# A nanobody against a MoaD/ThiS family protein

A phenylalanine projects from a loop of the target, a MoaD/ThiS family protein from Galbibacter sp., beside a patch of mostly nonpolar strand residues and a glutamate. The starting nanobody is modelled against this surface. All structures and binding effects here are inferred by computation, not observed.

Target: MQVLLFGVTKDITSQDALDIPESENIMDVGQLKSYLKQKYPGLGQLSSLAVAVNSAYAEEDVQIKPTDELALIPPVSGG

Starting nanobody: QVQLQESGGGLVQAGGSLRLSCAASGNTSSFWYMGWYRQAPGKEREFVAAIVLGDLIYYADSVKGRFTISRDNAKNTVYLQMNSLKPEDTAVYYCASGALRYWGQGTQVTVSS

In silico complex, binder last:
Amino acid sequence: MQVLLFGVTKDITSQDALDIPESENIMDVGQLKSYLKQKYPGLGQLSSLAVAVNSAYAEEDVQIKPTDELALIPPVSGG
Amino acid sequence: QVQLQESGGGLVQAGGSLRLSCAASGNTSSFWYMGWYRQAPGKEREFVAAIVLGDLIYYADSVKGRFTISRDNAKNTVYLQMNSLKPEDTAVYYCASGALRYWGQGTQVTVSS
């Protein structure tokens, strides 16, 4: 599953996008955020970190599929 | 499915300007992300600019202050206004949508000194 990165999230991860193995069994936004913050502790230091799923901001209980379009949306001021 | 078509590339002298266009058609749900990337010969493709969720705008540091991304929602078209062009801006410029799922064919930009 691929997650698109922008702004400070690119700086923290040194990548434009993350490929997450399906073996990680990430099934919702909350699990995605927890996995990413554990792998990249700098993401946990941000004042906010939102997830967009298929054109919309998504709450943590939103289910995700391997075919979904995903992005991390960092704080706007951290640009 | 989505189709992207770039236009507006060409040859320009250093210090000049070009405006690229990317016309998008197909499933509009993927147009929440529209971005520009570029690739010079022998280099990896790099991020240039993007509009995300309709109003969040991001630029690469190398183009901030010189390039402006904008969008015409009625035409599903994104533009890249490139000012103060430098020879190092020479590349094929690609439009992308759908979180990098869909790509255009690319348009060549050549900046001569």

Numbering is sequential along each chain, not by an antibody scheme. The phenylalanine is target F6 and the glutamate is target E69. Every substitution is in the binder, and each design is compared with the working design, the best so far.

## Y33I, L53M, Y58F and A99V

In CDR1, Y33 rests on target L4 and F6. In CDR2, L53 meets target A52, S55, Y57 and I73, while Y58 covers F6, G7 and P74. A99 in CDR3 touches target L4 and E69.

The design is predicted to bind far better and becomes the working design. I33 keeps L4 but leaves F6, M53 gives up I73, F58 retains the tyrosine's partners, and V99 adds target Q2. Binder W32, A50 and L56 gain target N54, F6 and I73, respectively. Shedding hydroxyls and enlarging the alanine may suit this greasy surface, though no substitution can be credited alone.

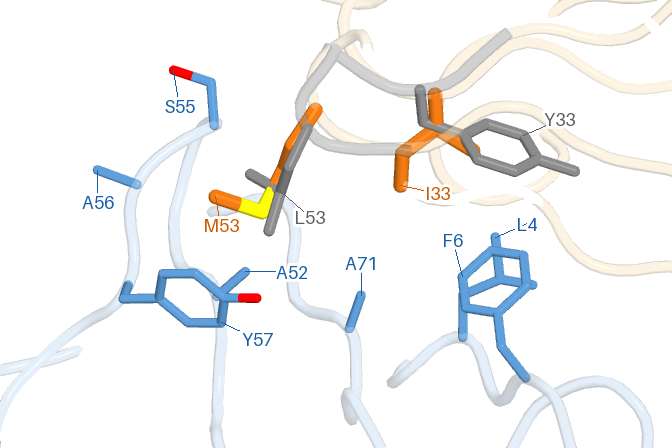
L53M and Y33I near target L4, F6, A52, S55 and Y57, with old side chains gray, new ones orange and target residues blue. These views use one predicted model apiece and draw its polar contacts as dashes; only those that persist from model to model count as bonds in the text.

## I33Y, F58Y, V99A and L100G

I33 and L100 touch target L4, F58 covers F6, G7 and P74, and V99 spans Q2, L4 and E69. This design scores far below the working design, with no reliable pose. It undoes much of the previous change and adds a flexible glycine to CDR3; either could contribute.

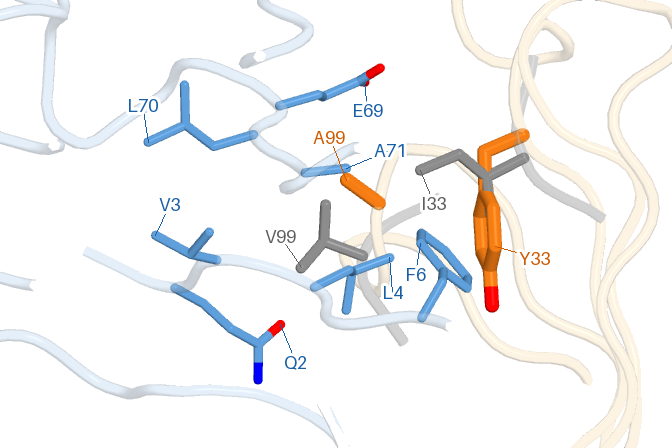
V99A and I33Y near target Q2, L4, F6 and E69.

## F31L, D55V and L100P

Binder F31 and D55 have no persistent target contact, while L100 lies against target L4. The combination is computed to be favorable, and all three are carried forward.

L31 and V55 stay off the target, and P100 meets target Q2. Binder I33 gains F6, R101 gains L4, and the V99 backbone hydrogen-bonds to E69. Proline may steady CDR3, but its effect is not isolated.

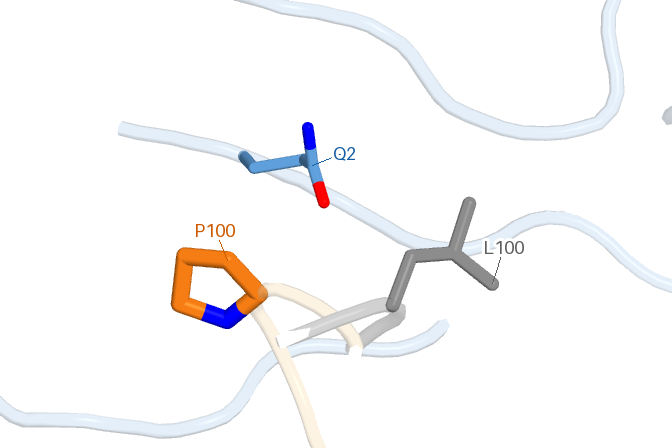
L100P beside target Q2, with the old binder laid onto the new pose.

## G98S

G98 in CDR3 only grazes target L4 and E69. With serine, the nanobody is much less likely to bind, by the model.

S98 is just as marginal a contact, but binder S30 and V99 lose their hydrogen bonds to E69, and L56 loses target V76. The loop may need glycine's small size or backbone freedom to sit properly.

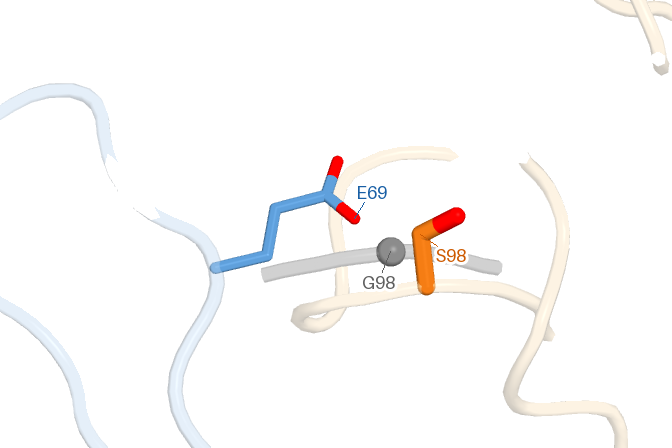
G98S beside target E69.

## F58L

F58 now lies across target F6, G7, P74 and V76. Leucine is predicted to bind far worse, and no dependable pose emerges. Hydrophobicity alone seems insufficient: a flat ring probably covers this aromatic, glycine and proline surface better than a branched chain.

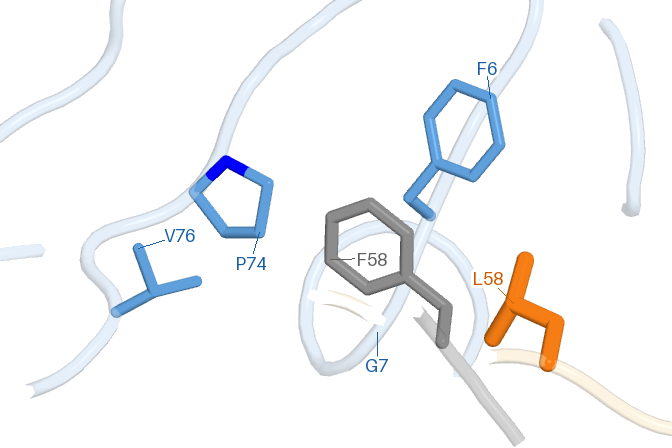
F58L near target F6, G7, P74 and V76.

## S30A, I33N and F58P

S30 hydrogen-bonds to target E69, I33 touches L4 and F6, and F58 covers the F6 and P74 patch. The set is computed to be strongly unfavorable, leaving the pose uncertain. It removes a hydroxyl, puts an amide against nonpolar residues and deletes a ring, so the cause cannot be singled out.

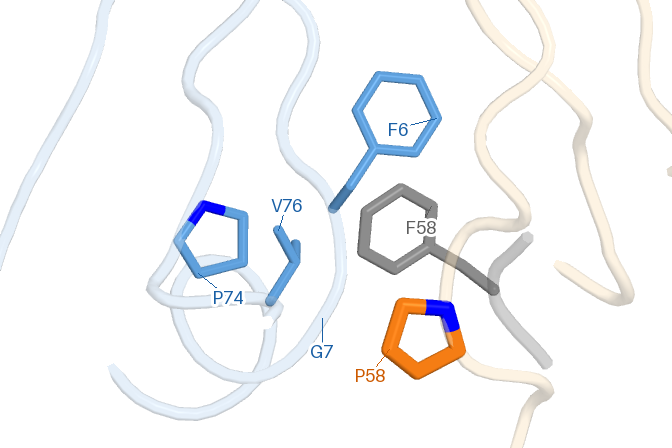
F58P near target F6, G7, P74 and V76, with the variant laid onto the earlier pose.

## S29N, S30M, A50P and G98L

S29 brushes target E69 and S30 hydrogen-bonds to it. A50 touches target F6, and G98 grazes L4 and E69. The result scores far below the working design and has no trustworthy pose. Methionine cannot replace serine's hydrogen bond, proline may distort the strand at 50, and leucine enlarges a position where even serine is costly.

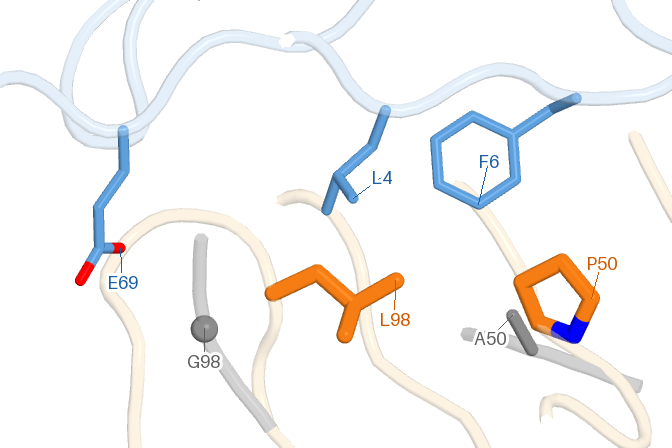
G98L and A50P near target L4, F6 and E69.

## W32G, V52F and R101K

W32 lies on target A52, N54, S55, E69 and A71 and hydrogen-bonds to E69. Binder V52 touches F6, while R101 meets L4 and forms a salt bridge with target D16.

Predicted binding is far worse, and the model cannot place the nanobody confidently. Losing the broad indole is a plausible cause, although crowding at 52 or the shorter lysine could also matter.

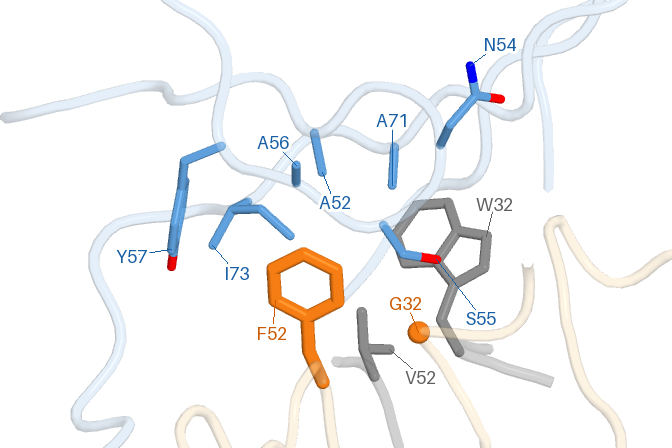
W32G and V52F near target A52, N54, S55, A71 and I73.

## F58P

Here proline alone replaces the ring over target F6, G7, P74 and V76. The model makes this design much less likely to bind and settles on no pose. Proline offers little reach and constrains the backbone, and it is enough for a large loss without S30A or I33N.

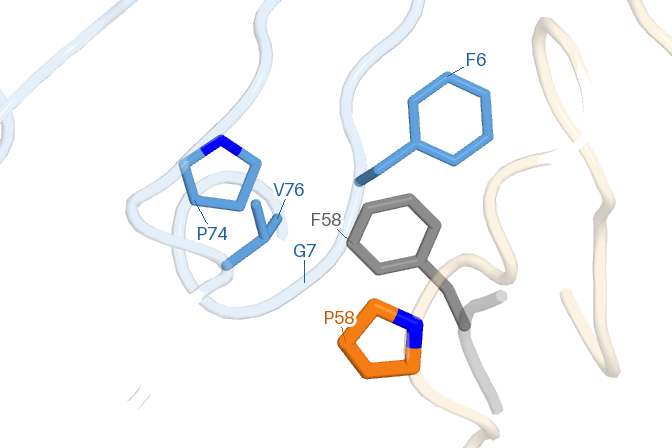
F58P alone near target F6, G7, P74 and V76, laid onto the earlier pose.

## M53L

M53 now stretches over target A52, S55, A56, Y57 and I73. Leucine scores about level, so methionine stays. L53 keeps A52, S55 and Y57, while binder I33 slips off F6. The lost contacts appear dispensable, and either aliphatic side chain seems adequate.

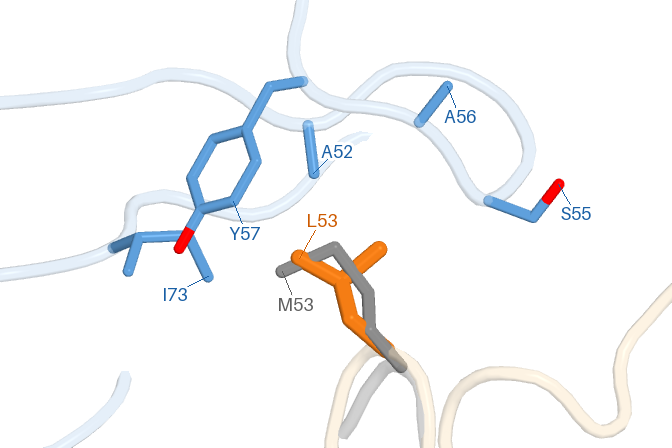
M53L near target A52, S55, A56, Y57 and I73.

## F58N

Asparagine replaces the phenyl ring that contacts target F6, G7, P74 and V76. The substitution is computed to be highly unfavorable, with no convincing pose. A small polar amide is probably poor cover for this nonpolar patch.

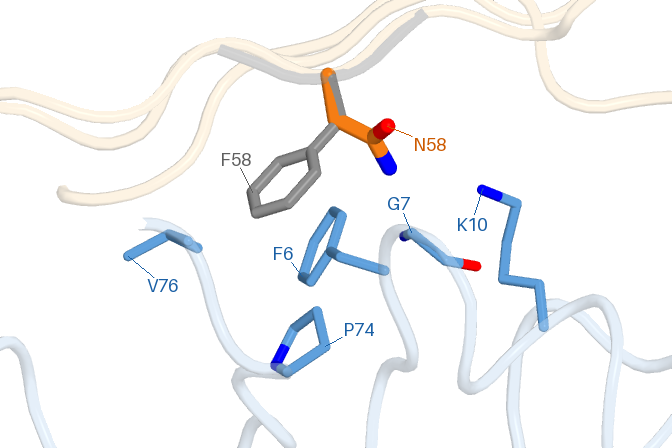
F58N near target F6, G7, K10, P74 and V76, with the variant laid onto the earlier pose.

## M53L, F58Y, V99A and P100L

M53 covers the patch around target A52, and F58 the one around F6. V99 touches Q2, L4 and E69, with a backbone hydrogen bond to E69, and P100 meets Q2. Restoring the starting residues is predicted to make binding far worse, though a pose survives.

L53 loses A56 and I73, Y58 loses V76, A99 loses Q2 and the hydrogen bond, and L100 shifts to L4. Binder L56 leaves V76, and R101 leaves L4 and D16. Since M53L alone is neutral, the loss probably arises among 58, 99 and 100.

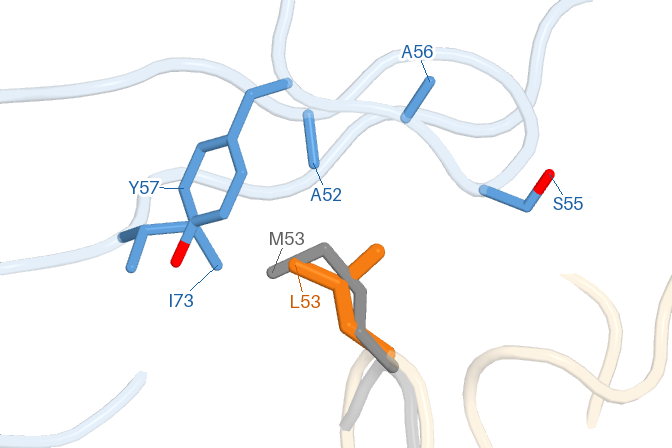
M53L, from the combined design, near target A52, S55, A56, Y57 and I73.

## A50G

The methyl group of A50 touches target F6. Glycine scores above it, and this becomes the working design.

G50 has no lasting target contact, binder W32 loses A71, and R101 loses its salt bridge with D16. These contacts do not explain the gain; extra room near F6 is one possibility.

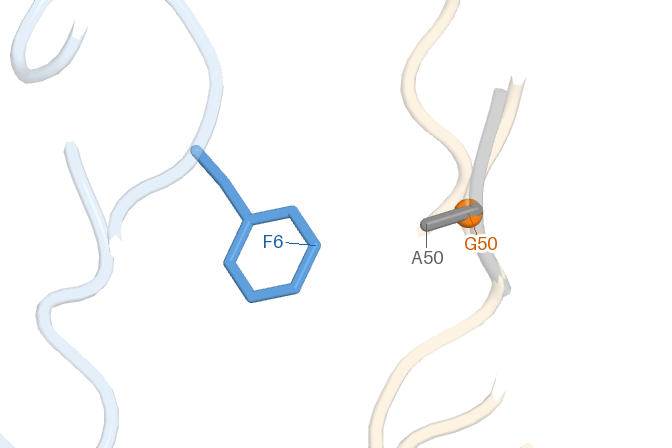
A50G beside target F6.

## S29D, I33D, V99L and P100K

S29 skims target E69, I33 rests on L4 and F6, V99 spans Q2, L4 and E69, and P100 meets Q2. By the model, this design is far less likely to bind, and its pose is unresolved. Aspartates near a glutamate and against nonpolar residues are likely liabilities, but the CDR3 substitutions may share responsibility.

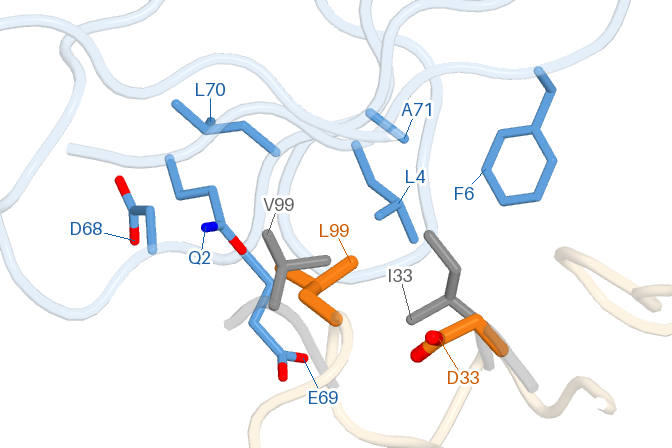
V99L and I33D near target Q2, L4, F6 and E69, with the variant laid onto the earlier pose.

## S29N, S30N, L56I and R101Y

S29 and S30 face target E69, with S30 hydrogen-bonded to it. L56 touches target I73, and R101 touches L4. The design scores far lower and yields no reliable pose. Asparagine may not reproduce serine's hydrogen-bond geometry, and tyrosine removes a positive charge near acidic residues, but neither effect is tested alone.

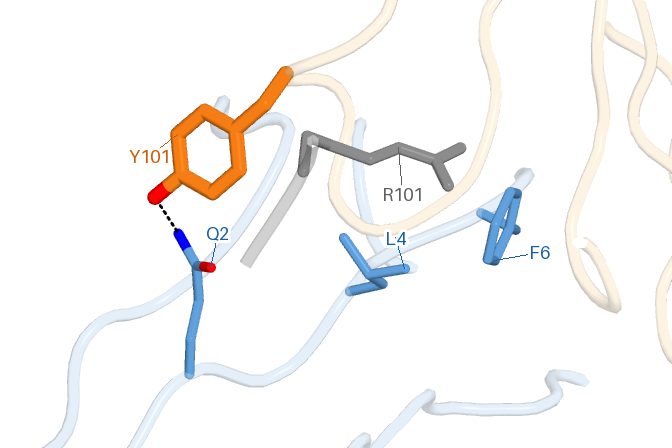
R101Y near target Q2, L4 and F6.

## S29R, S30R and M53F

The serines again border target E69, and M53 lies along A52, S55, A56, Y57 and I73. Predicted binding is much worse, with no settled pose. Although arginine complements glutamate in charge, these long side chains, or the rigid ring at 53, may not fit.

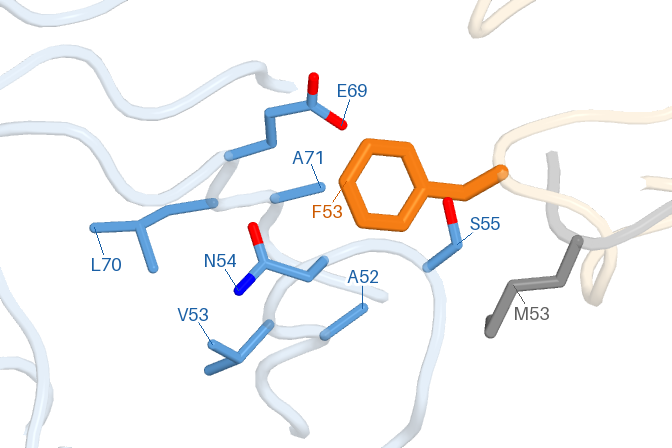
M53F near target A52, N54, S55 and E69.

## What the target wants

The best design carries F31L, Y33I, A50G, L53M, D55V, Y58F, A99V and L100P. It is predicted to bind far better than the start, with a confidently modelled interface.

Final nanobody: QVQLQESGGGLVQAGGSLRLSCAASGNTSSLWIMGWYRQAPGKEREFVAGIVMGVLIFYADSVKGRFTISRDNAKNTVYLQMNSLKPEDTAVYYCASGVPRYWGQGTQVTVSS

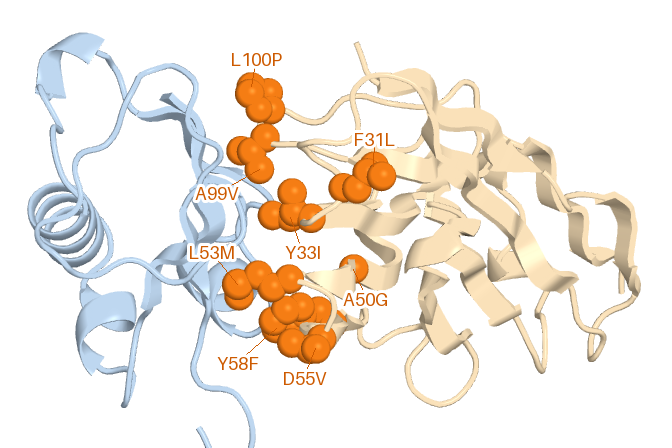
The final complex, with target pale blue, binder pale orange and side chains that differ from the start as orange spheres.

The predictions favor nonpolar cover around target F6, supplied by binder I33, V52, F58 and framework F47, which also touches target K10. Position 58 has the clearest requirement, an aromatic ring: leucine, proline and asparagine each cost heavily. Methionine or leucine at 53 suits the surface around target A52 and Y57, with L56 against I73.

Target E69 takes hydrogen bonds from S30, W32 and the V99 backbone, while V99, P100 and R101 cover target Q2 and L4. Support for most of these residues comes from grouped substitutions, whereas the preference for glycine at 50 and 98 is tested directly. The predictions argue against enlarging either glycine and, less certainly, against polar residues at 33, bulky ones at 30 or removing the W32 indole.